A tyrosine sits in a loop immediately before the paired cysteines of the thiol-disulfide isomerase and thioredoxin from Aeropyrum camini. Its ring offers a surface to pack against, and its hydroxyl can form hydrogen bonds. A nanobody directed at this site was varied one mutant at a time, each built on the best design so far, called the current lead. Nothing was measured at the bench: all structures and outcomes came from prediction.

Target sequence: MDGRMTKIVTAKDVKDVLRELDSSKKVVIDFWSPYCKPCEIIDKILLQLIESGECKDMTIIKVNAVETPEAILTFSVLGLPTLILYEDGKEKARFYGAKDVEEIKEMLKC

Starting nanobody: EVQLVESGGGLVQAGGSLRLSCVASGITIDGDLVAWYRQPPGNERDWVATIAGDDIRYADSVKGRFTVSRDNAKNTLYLQMNSLEPEDTATYYCWDLNEPIWGQGTLVTVSS

Folding the sequences together gives this model.
Amino acid sequence: MDGRMTKIVTAKDVKDVLRELDSSKKVVIDFWSPYCKPCEIIDKILLQLIESGECKDMTIIKVNAVETPEAILTFSVLGLPTLILYEDGKEKARFYGAKDVEEIKEMLKC
Amino acid sequence: EVQLVESGGGLVQAGGSLRLSCVASGITIDGDLVAWYRQPPGNERDWVATIAGDDIRYADSVKGRFTVSRDNAKNTLYLQMNSLEPEDTATYYCWDLNEPIWGQGTLVTVSS
Repeated sequence: MDGRMTKIVTAKDVKDVLRELDSSKKVVIDFWSPYCKPCEIIDKILLQLIESGECKDMTIIKVNAVETPEAILTFSVLGLPTLILYEDGKEKARFYGAKDVEEIKEMLKC
Repeated sequence: EVQLVESGGGLVQAGGSLRLSCVASGITIDGDLVAWYRQPPGNERDWVATIAGDDIRYADSVKGRFTVSRDNAKNTLYLQMNSLEPEDTATYYCWDLNEPIWGQGTLVTVSS
């Protein structure tokens, strides 16, 4: 596999997220929790888009809001699920709530 | 209408205790990720504690002094604050992250 595949990273703290924003060209921050049923739908769609090859050359950073509650404040997240797209260290889009596969593809520019 | 209403704030001397309440209406908070945050005067909000199911987490600054509990029959979250210090002075908010709503906040003032 080449080195341009989409990767999934689990953040352990806010510093992990900030580091990735500085080092990667396209980053999607996925705010979720195990107590959030719509989060399960979003995460399944993301995985399907990655495995199918429809969404490439990005880093997906999963942030568990139970484990990393400070990140909620740092990124001004209002609720779960929230996806935030960064390109070249700049926020380009964010979505809250349940989304279908076409909405996610459009947001991520797949 | 969905609301979270905080109460129980007030003036207390250092070393004292207060119990804050967060009453939800229009939603059920059982099973949600709900958190206490606080905003000291003139400063940014700080995370205090989170409860999600049986998972309860505390900021280091309050660990051992503050306790979160939930009464699902009353749809209410509590924050028991013991051994209060002037640095605990803040407006305290509860926040349901599953239903992105904030309460109006309740002011706690701890005098030295």

Residues are numbered sequentially along each chain, without an antibody numbering scheme. Substitutions always belong to the binder, whose three variable loops are CDR1, CDR2 and CDR3.

## Mutant 1: D55T

D55 in CDR2 packed against target V66. With threonine there, the design came out behind in the prediction. T55 kept that packing, so the contacts did not explain the setback.

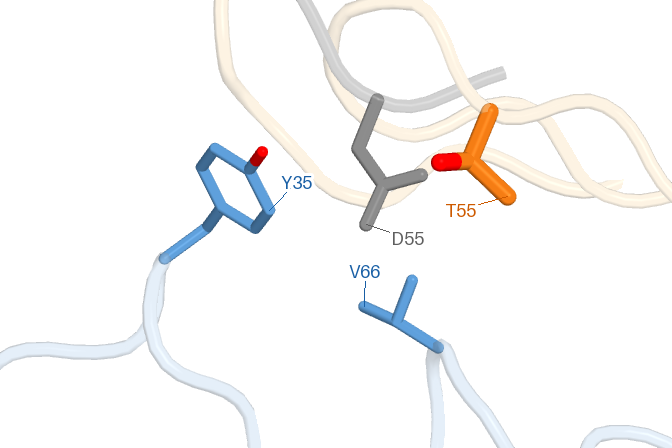
D55T near target Y35 and V66, with the old side chain in gray, the new one in orange and target residues in blue. In every panel, a dashed line is a polar contact in that particular model; the description keeps to bonds found in a majority of the models.

## Mutant 2: A52V, G53M, L97V

In CDR2, A52 packed on target Y35 and hydrogen-bonded to it through its backbone, while G53 grazed the same tyrosine. L97 in CDR3 lay against target L80, with a hydrogen bond joining their backbones. This mutant came out behind, and no reliable binding arrangement was found. Added bulk beside the tyrosine may have crowded it.

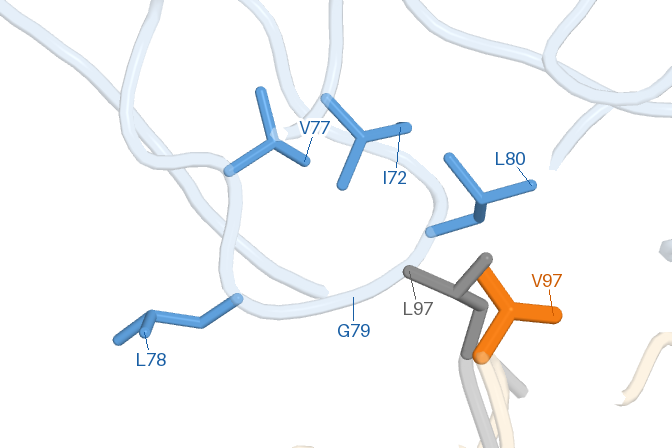
L97V with target I72, L78, G79 and L80.

## Mutant 3: G31N, L97F

G31 in CDR1 only brushed target Y35, and L97 was the partner of target L80. The prediction put the pair behind the current lead. N31 packed on the tyrosine, and F97 spread across target I72, L78, G79 and L80. However, A52 lost its hydrogen bond and framework W47 shifted from target E70 to L73, suggesting that the extra packing came at the cost of repositioning the binder.

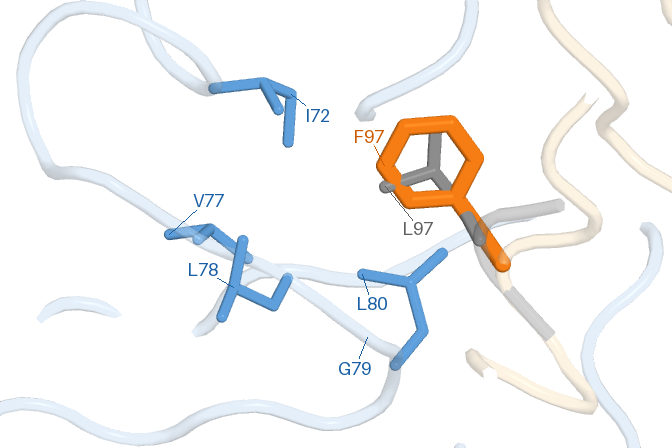
L97F with target I72, L78, G79 and L80.

## Mutant 4: G31R, R57A, L97Y

Positions 31 and 97 changed again, along with CDR2's R57, which formed a salt bridge with target E67. The result came out far behind, without a dependable pose. Alanine cannot sustain a salt bridge, although either of the enlarged side chains could also have been responsible.

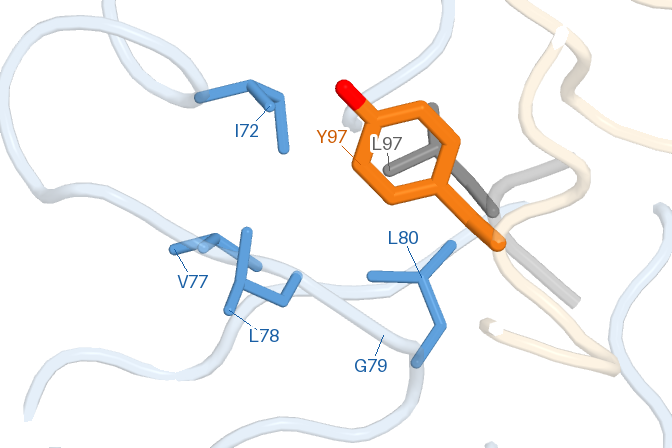
L97Y beside target I72, L78, G79 and L80.

## Mutant 5: G53E, P100G

G53 lay at the fringe of target Y35, and P100 in CDR3 rested on target Y96. This mutant came out far ahead in the prediction and became the current lead.

E53 now packed on target Y35. D55 also packed on it and hydrogen-bonded to it, although A52's bond was lost, and R57 gained packing on target V66. G100 only skimmed the target. A closer fit around the tyrosine and a more flexible CDR3 were both plausible causes, but neither substitution was tested alone.

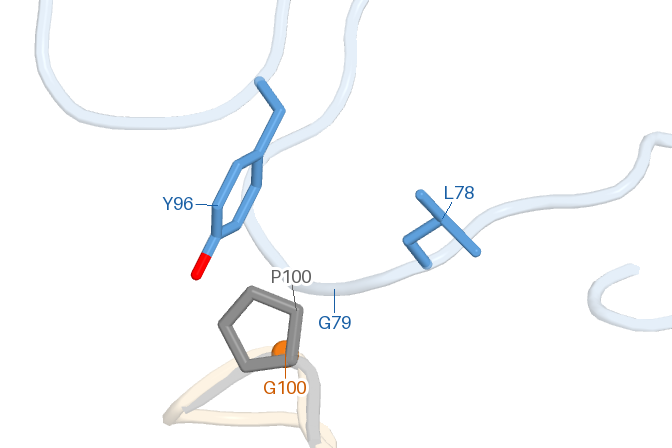
P100G near target L78, G79 and Y96.

## Mutant 6: D55F, R57I

D55 now held target Y35, while R57 engaged target V66 and E67. Making both hydrophobic left the design far behind, with no credible modelled complex. Neither new side chain could have supplied the polar interactions of the old one, a likely cost.

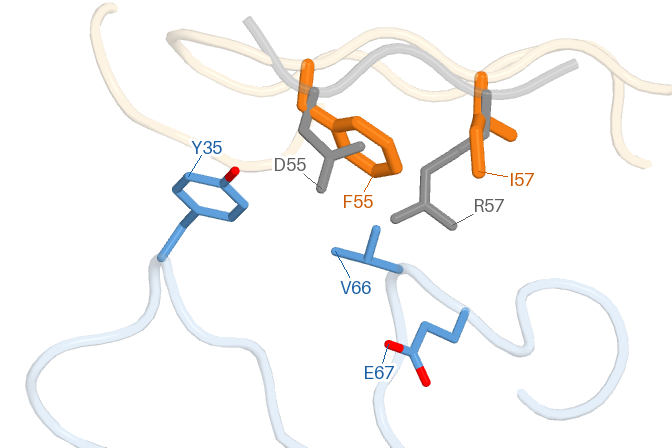
D55F and R57I with target Y35, V66 and E67.

## Mutant 7: A52I, D55E, R57Y

These substitutions covered A52 and D55, both against target Y35, and the R57 salt bridge. The prediction placed the mutant far behind and could not settle on a pose. Position 55 had kept its charge, so crowding at 52 or loss of the arginine seemed likelier causes.

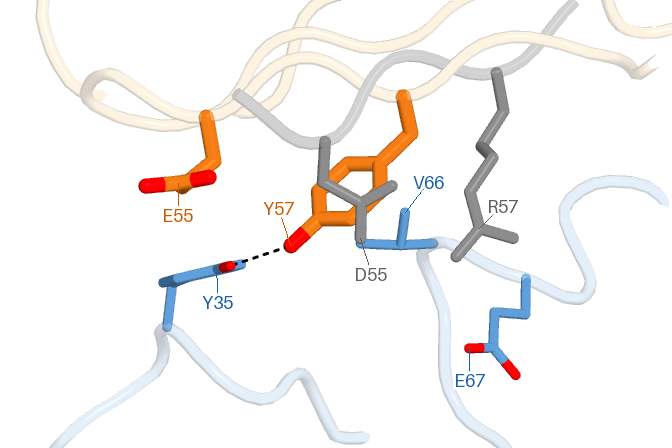
R57Y and D55E with target Y35, V66 and E67.

## Mutant 8: W95V

W95 in CDR3 packed on target L78 and hydrogen-bonded to its backbone. Valine came out ahead, giving a new current lead. V95 hardly reached that leucine, but framework W102 took over the hydrogen bond. The smaller side chain probably made room for the other tryptophan.

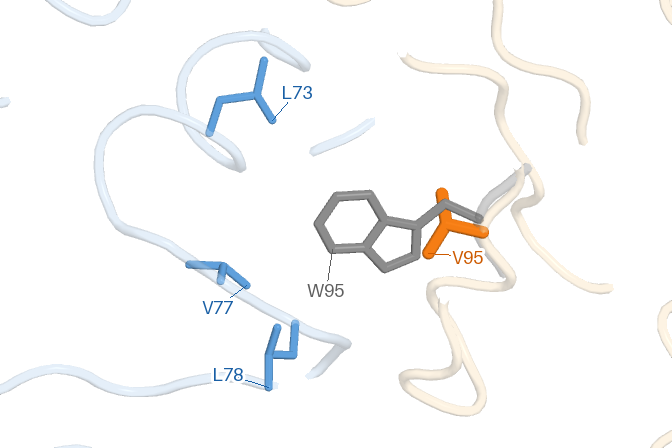
W95V near target L73, V77 and L78.

## Mutant 9: N98Y

N98 in CDR3 hydrogen-bonded to the backbone of target Y35. Tyrosine in its place came out behind. Y98 made many contacts, including hydrogen bonds to target S33 and the backbones of Y35 and C36. Meanwhile, D55 let go of target Y35 and binder L33 lost target A65, so the large ring may have displaced its neighbours.

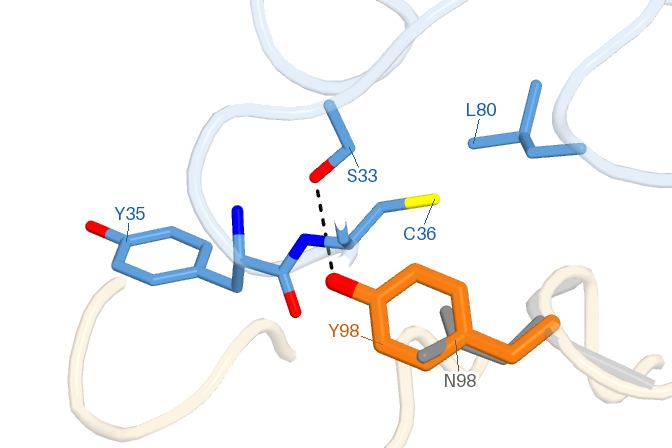
N98Y among target S33, Y35, C36 and L80.

## Mutant 10: L33F, D55M, R57I

L33 in CDR1 nestled against target A65 and V66, while D55 and R57 made their polar contacts with target Y35 and E67. The combination fell far behind in the prediction, and its placement was uncertain. Both crowding at 33 and the missing polar groups could have contributed.

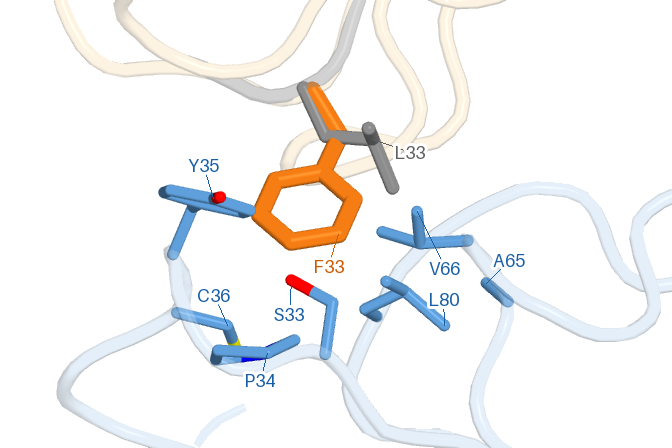
L33F, laid onto the earlier design's pose, near target Y35, A65 and V66.

## Mutant 11: R57F, G100M

R57 still paired with target E67, and the backbone of G100 by now hydrogen-bonded to target Y96. This mutant finished far behind the current lead. F57 kept the packing on target V66 but lost the salt bridge. M100 covered target L78, G79, L80 and Y96, while L33, D55 and L97 each lost packing. The new hydrophobic contacts apparently did not compensate.

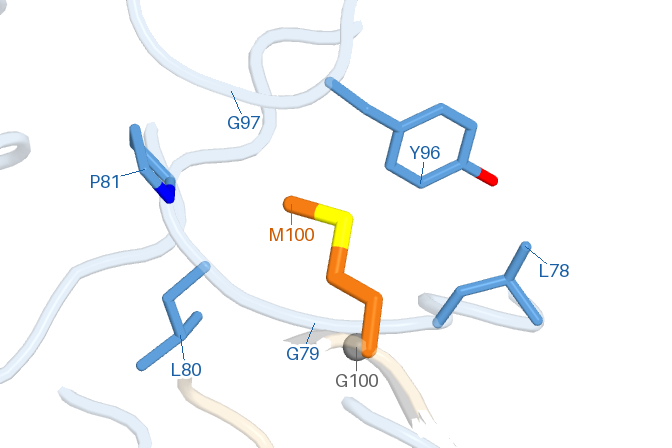
G100M with target L78, G79, L80 and Y96.

## Mutant 12: D30E, D55T, L97V

D30 in CDR1 had no lasting target contact, D55 bonded to target Y35, and L97 shared a backbone hydrogen bond with target L80. Together the substitutions came out ahead, and this mutant became the current lead.

E30 stayed clear of the target. T55 made only glancing contact, but D54 took over the packing and hydrogen bond with target Y35. V97 fitted against target I72 and L80, and R57 bonded to the backbone of target V66, while W102 lost its bond to target L78. D55T and L97V had each appeared in a mutant that fell behind, so their value may have depended on the surrounding sequence.

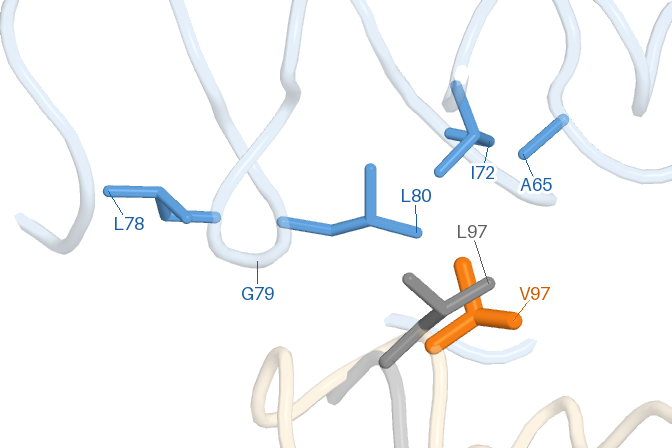
L97V with target A65, I72, L78 and L80.

## Mutant 13: N98Y

In the new lead, N98 hydrogen-bonded to the backbones of both target Y35 and L80. This time tyrosine came out far behind. Y98 kept the link to target L80 and packed on target C36 and P38, but lost the bond to Y35. Both tests suggested that a compact polar side chain fitted here better than a ring.

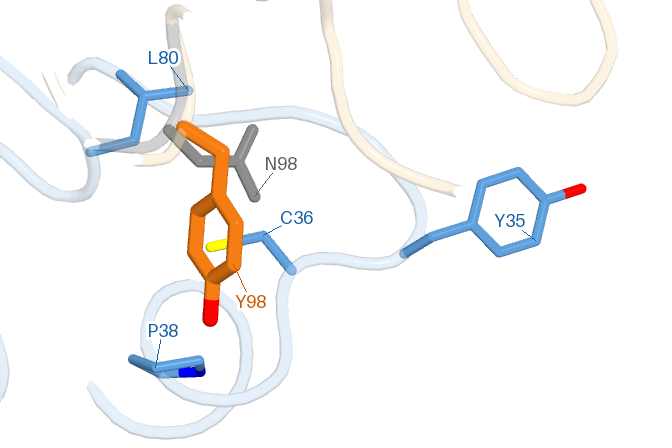
N98Y near target Y35, C36, P38 and L80.

## Mutant 14: D32P, L33N, T50A

D32 in CDR1 and T50 in CDR2 lightly touched target Y35 and P69, respectively, and L33 packed on target A65 and V66. The prediction left this mutant far behind, with no trustworthy pose. Asparagine is a poor match for a nonpolar patch, and proline may also have distorted the loop.

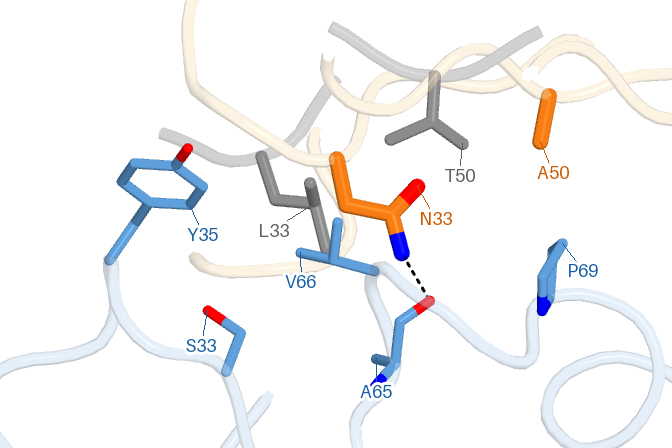
L33N and T50A near target Y35, A65, V66 and P69.

## Mutant 15: L33I, A52K

L33 lay on target A65 and V66, and A52 sat against target Y35. The pair came out far behind and could not be placed with confidence. Lysine may have been too large for the space beside the tyrosine, or isoleucine's different branching may have spoiled the fit.

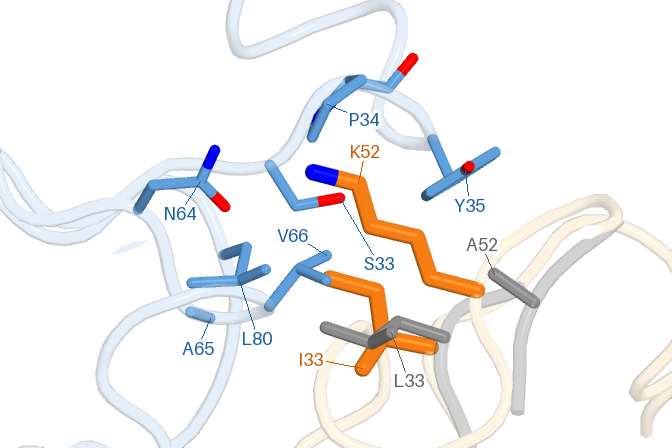
L33I and A52K, laid onto the earlier design's pose, near target Y35, A65 and V66.

## Mutant 16: L33R, R57Y, V97I

L33 and R57 flanked target V66, and V97 packed on target I72 and L80. Far behind in the prediction, this mutant also lacked a convincing pose. Putting a charge on the nonpolar patch while removing the arginine at 57 probably mattered more than the modest enlargement at 97.

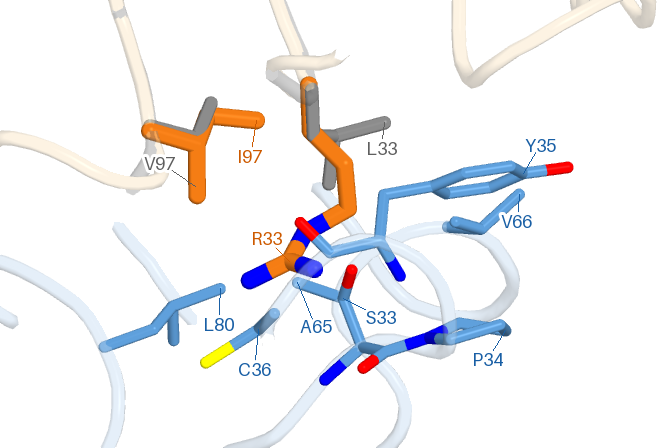
L33R and V97I, laid onto the earlier design's pose, near target A65, V66 and L80.

## The final design

Mutant 12 was the best overall. Carrying D30E, G53E, D55T, W95V, L97V and P100G, it came out far ahead of the starting nanobody, with a confidently predicted interface.

Final sequence: EVQLVESGGGLVQAGGSLRLSCVASGITIEGDLVAWYRQPPGNERDWVATIAEDTIRYADSVKGRFTVSRDNAKNTLYLQMNSLEPEDTATYYCVDVNEGIWGQGTLVTVSS

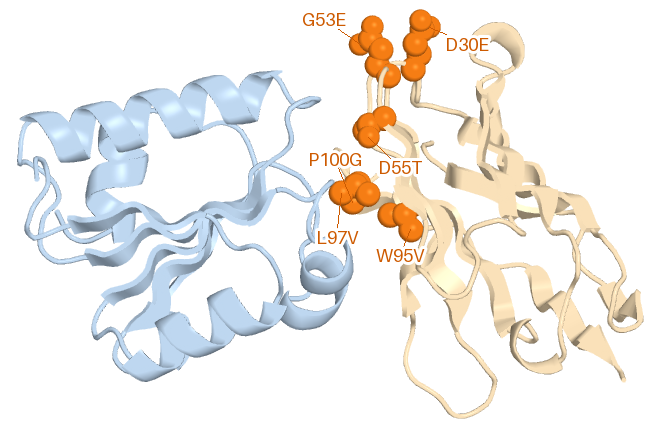
The final complex, with the target in pale blue, the binder in pale orange and side chains that differ from the start as orange spheres.

The predictions favored surrounding target Y35 with a small residue at binder position 52, packing from E53, a hydrogen bond from D54, and N98 reaching its backbone. They favored leucine at 33 against target A65 and V66, and arginine at 57 along target V66 and E67. Every mutant that replaced L33, A52 or R57 came out behind, although each carried other substitutions too.

On the target's hydrophobic stretch, the preferred design used modest side chains: V97 against target I72 and L80, with valine at 95 and glycine at 100 nearby. The framework completed the interface, with Y37, R45 and W102 on target L73, and W47 on target P69 and E70.

The predictions argued against tyrosine at 98 and, less directly, against bulk at 52, aromatic rings at 97, polar residues at 33 and loss of the arginine at 57. Extra contacts at one position were a poor guide when they came with losses elsewhere.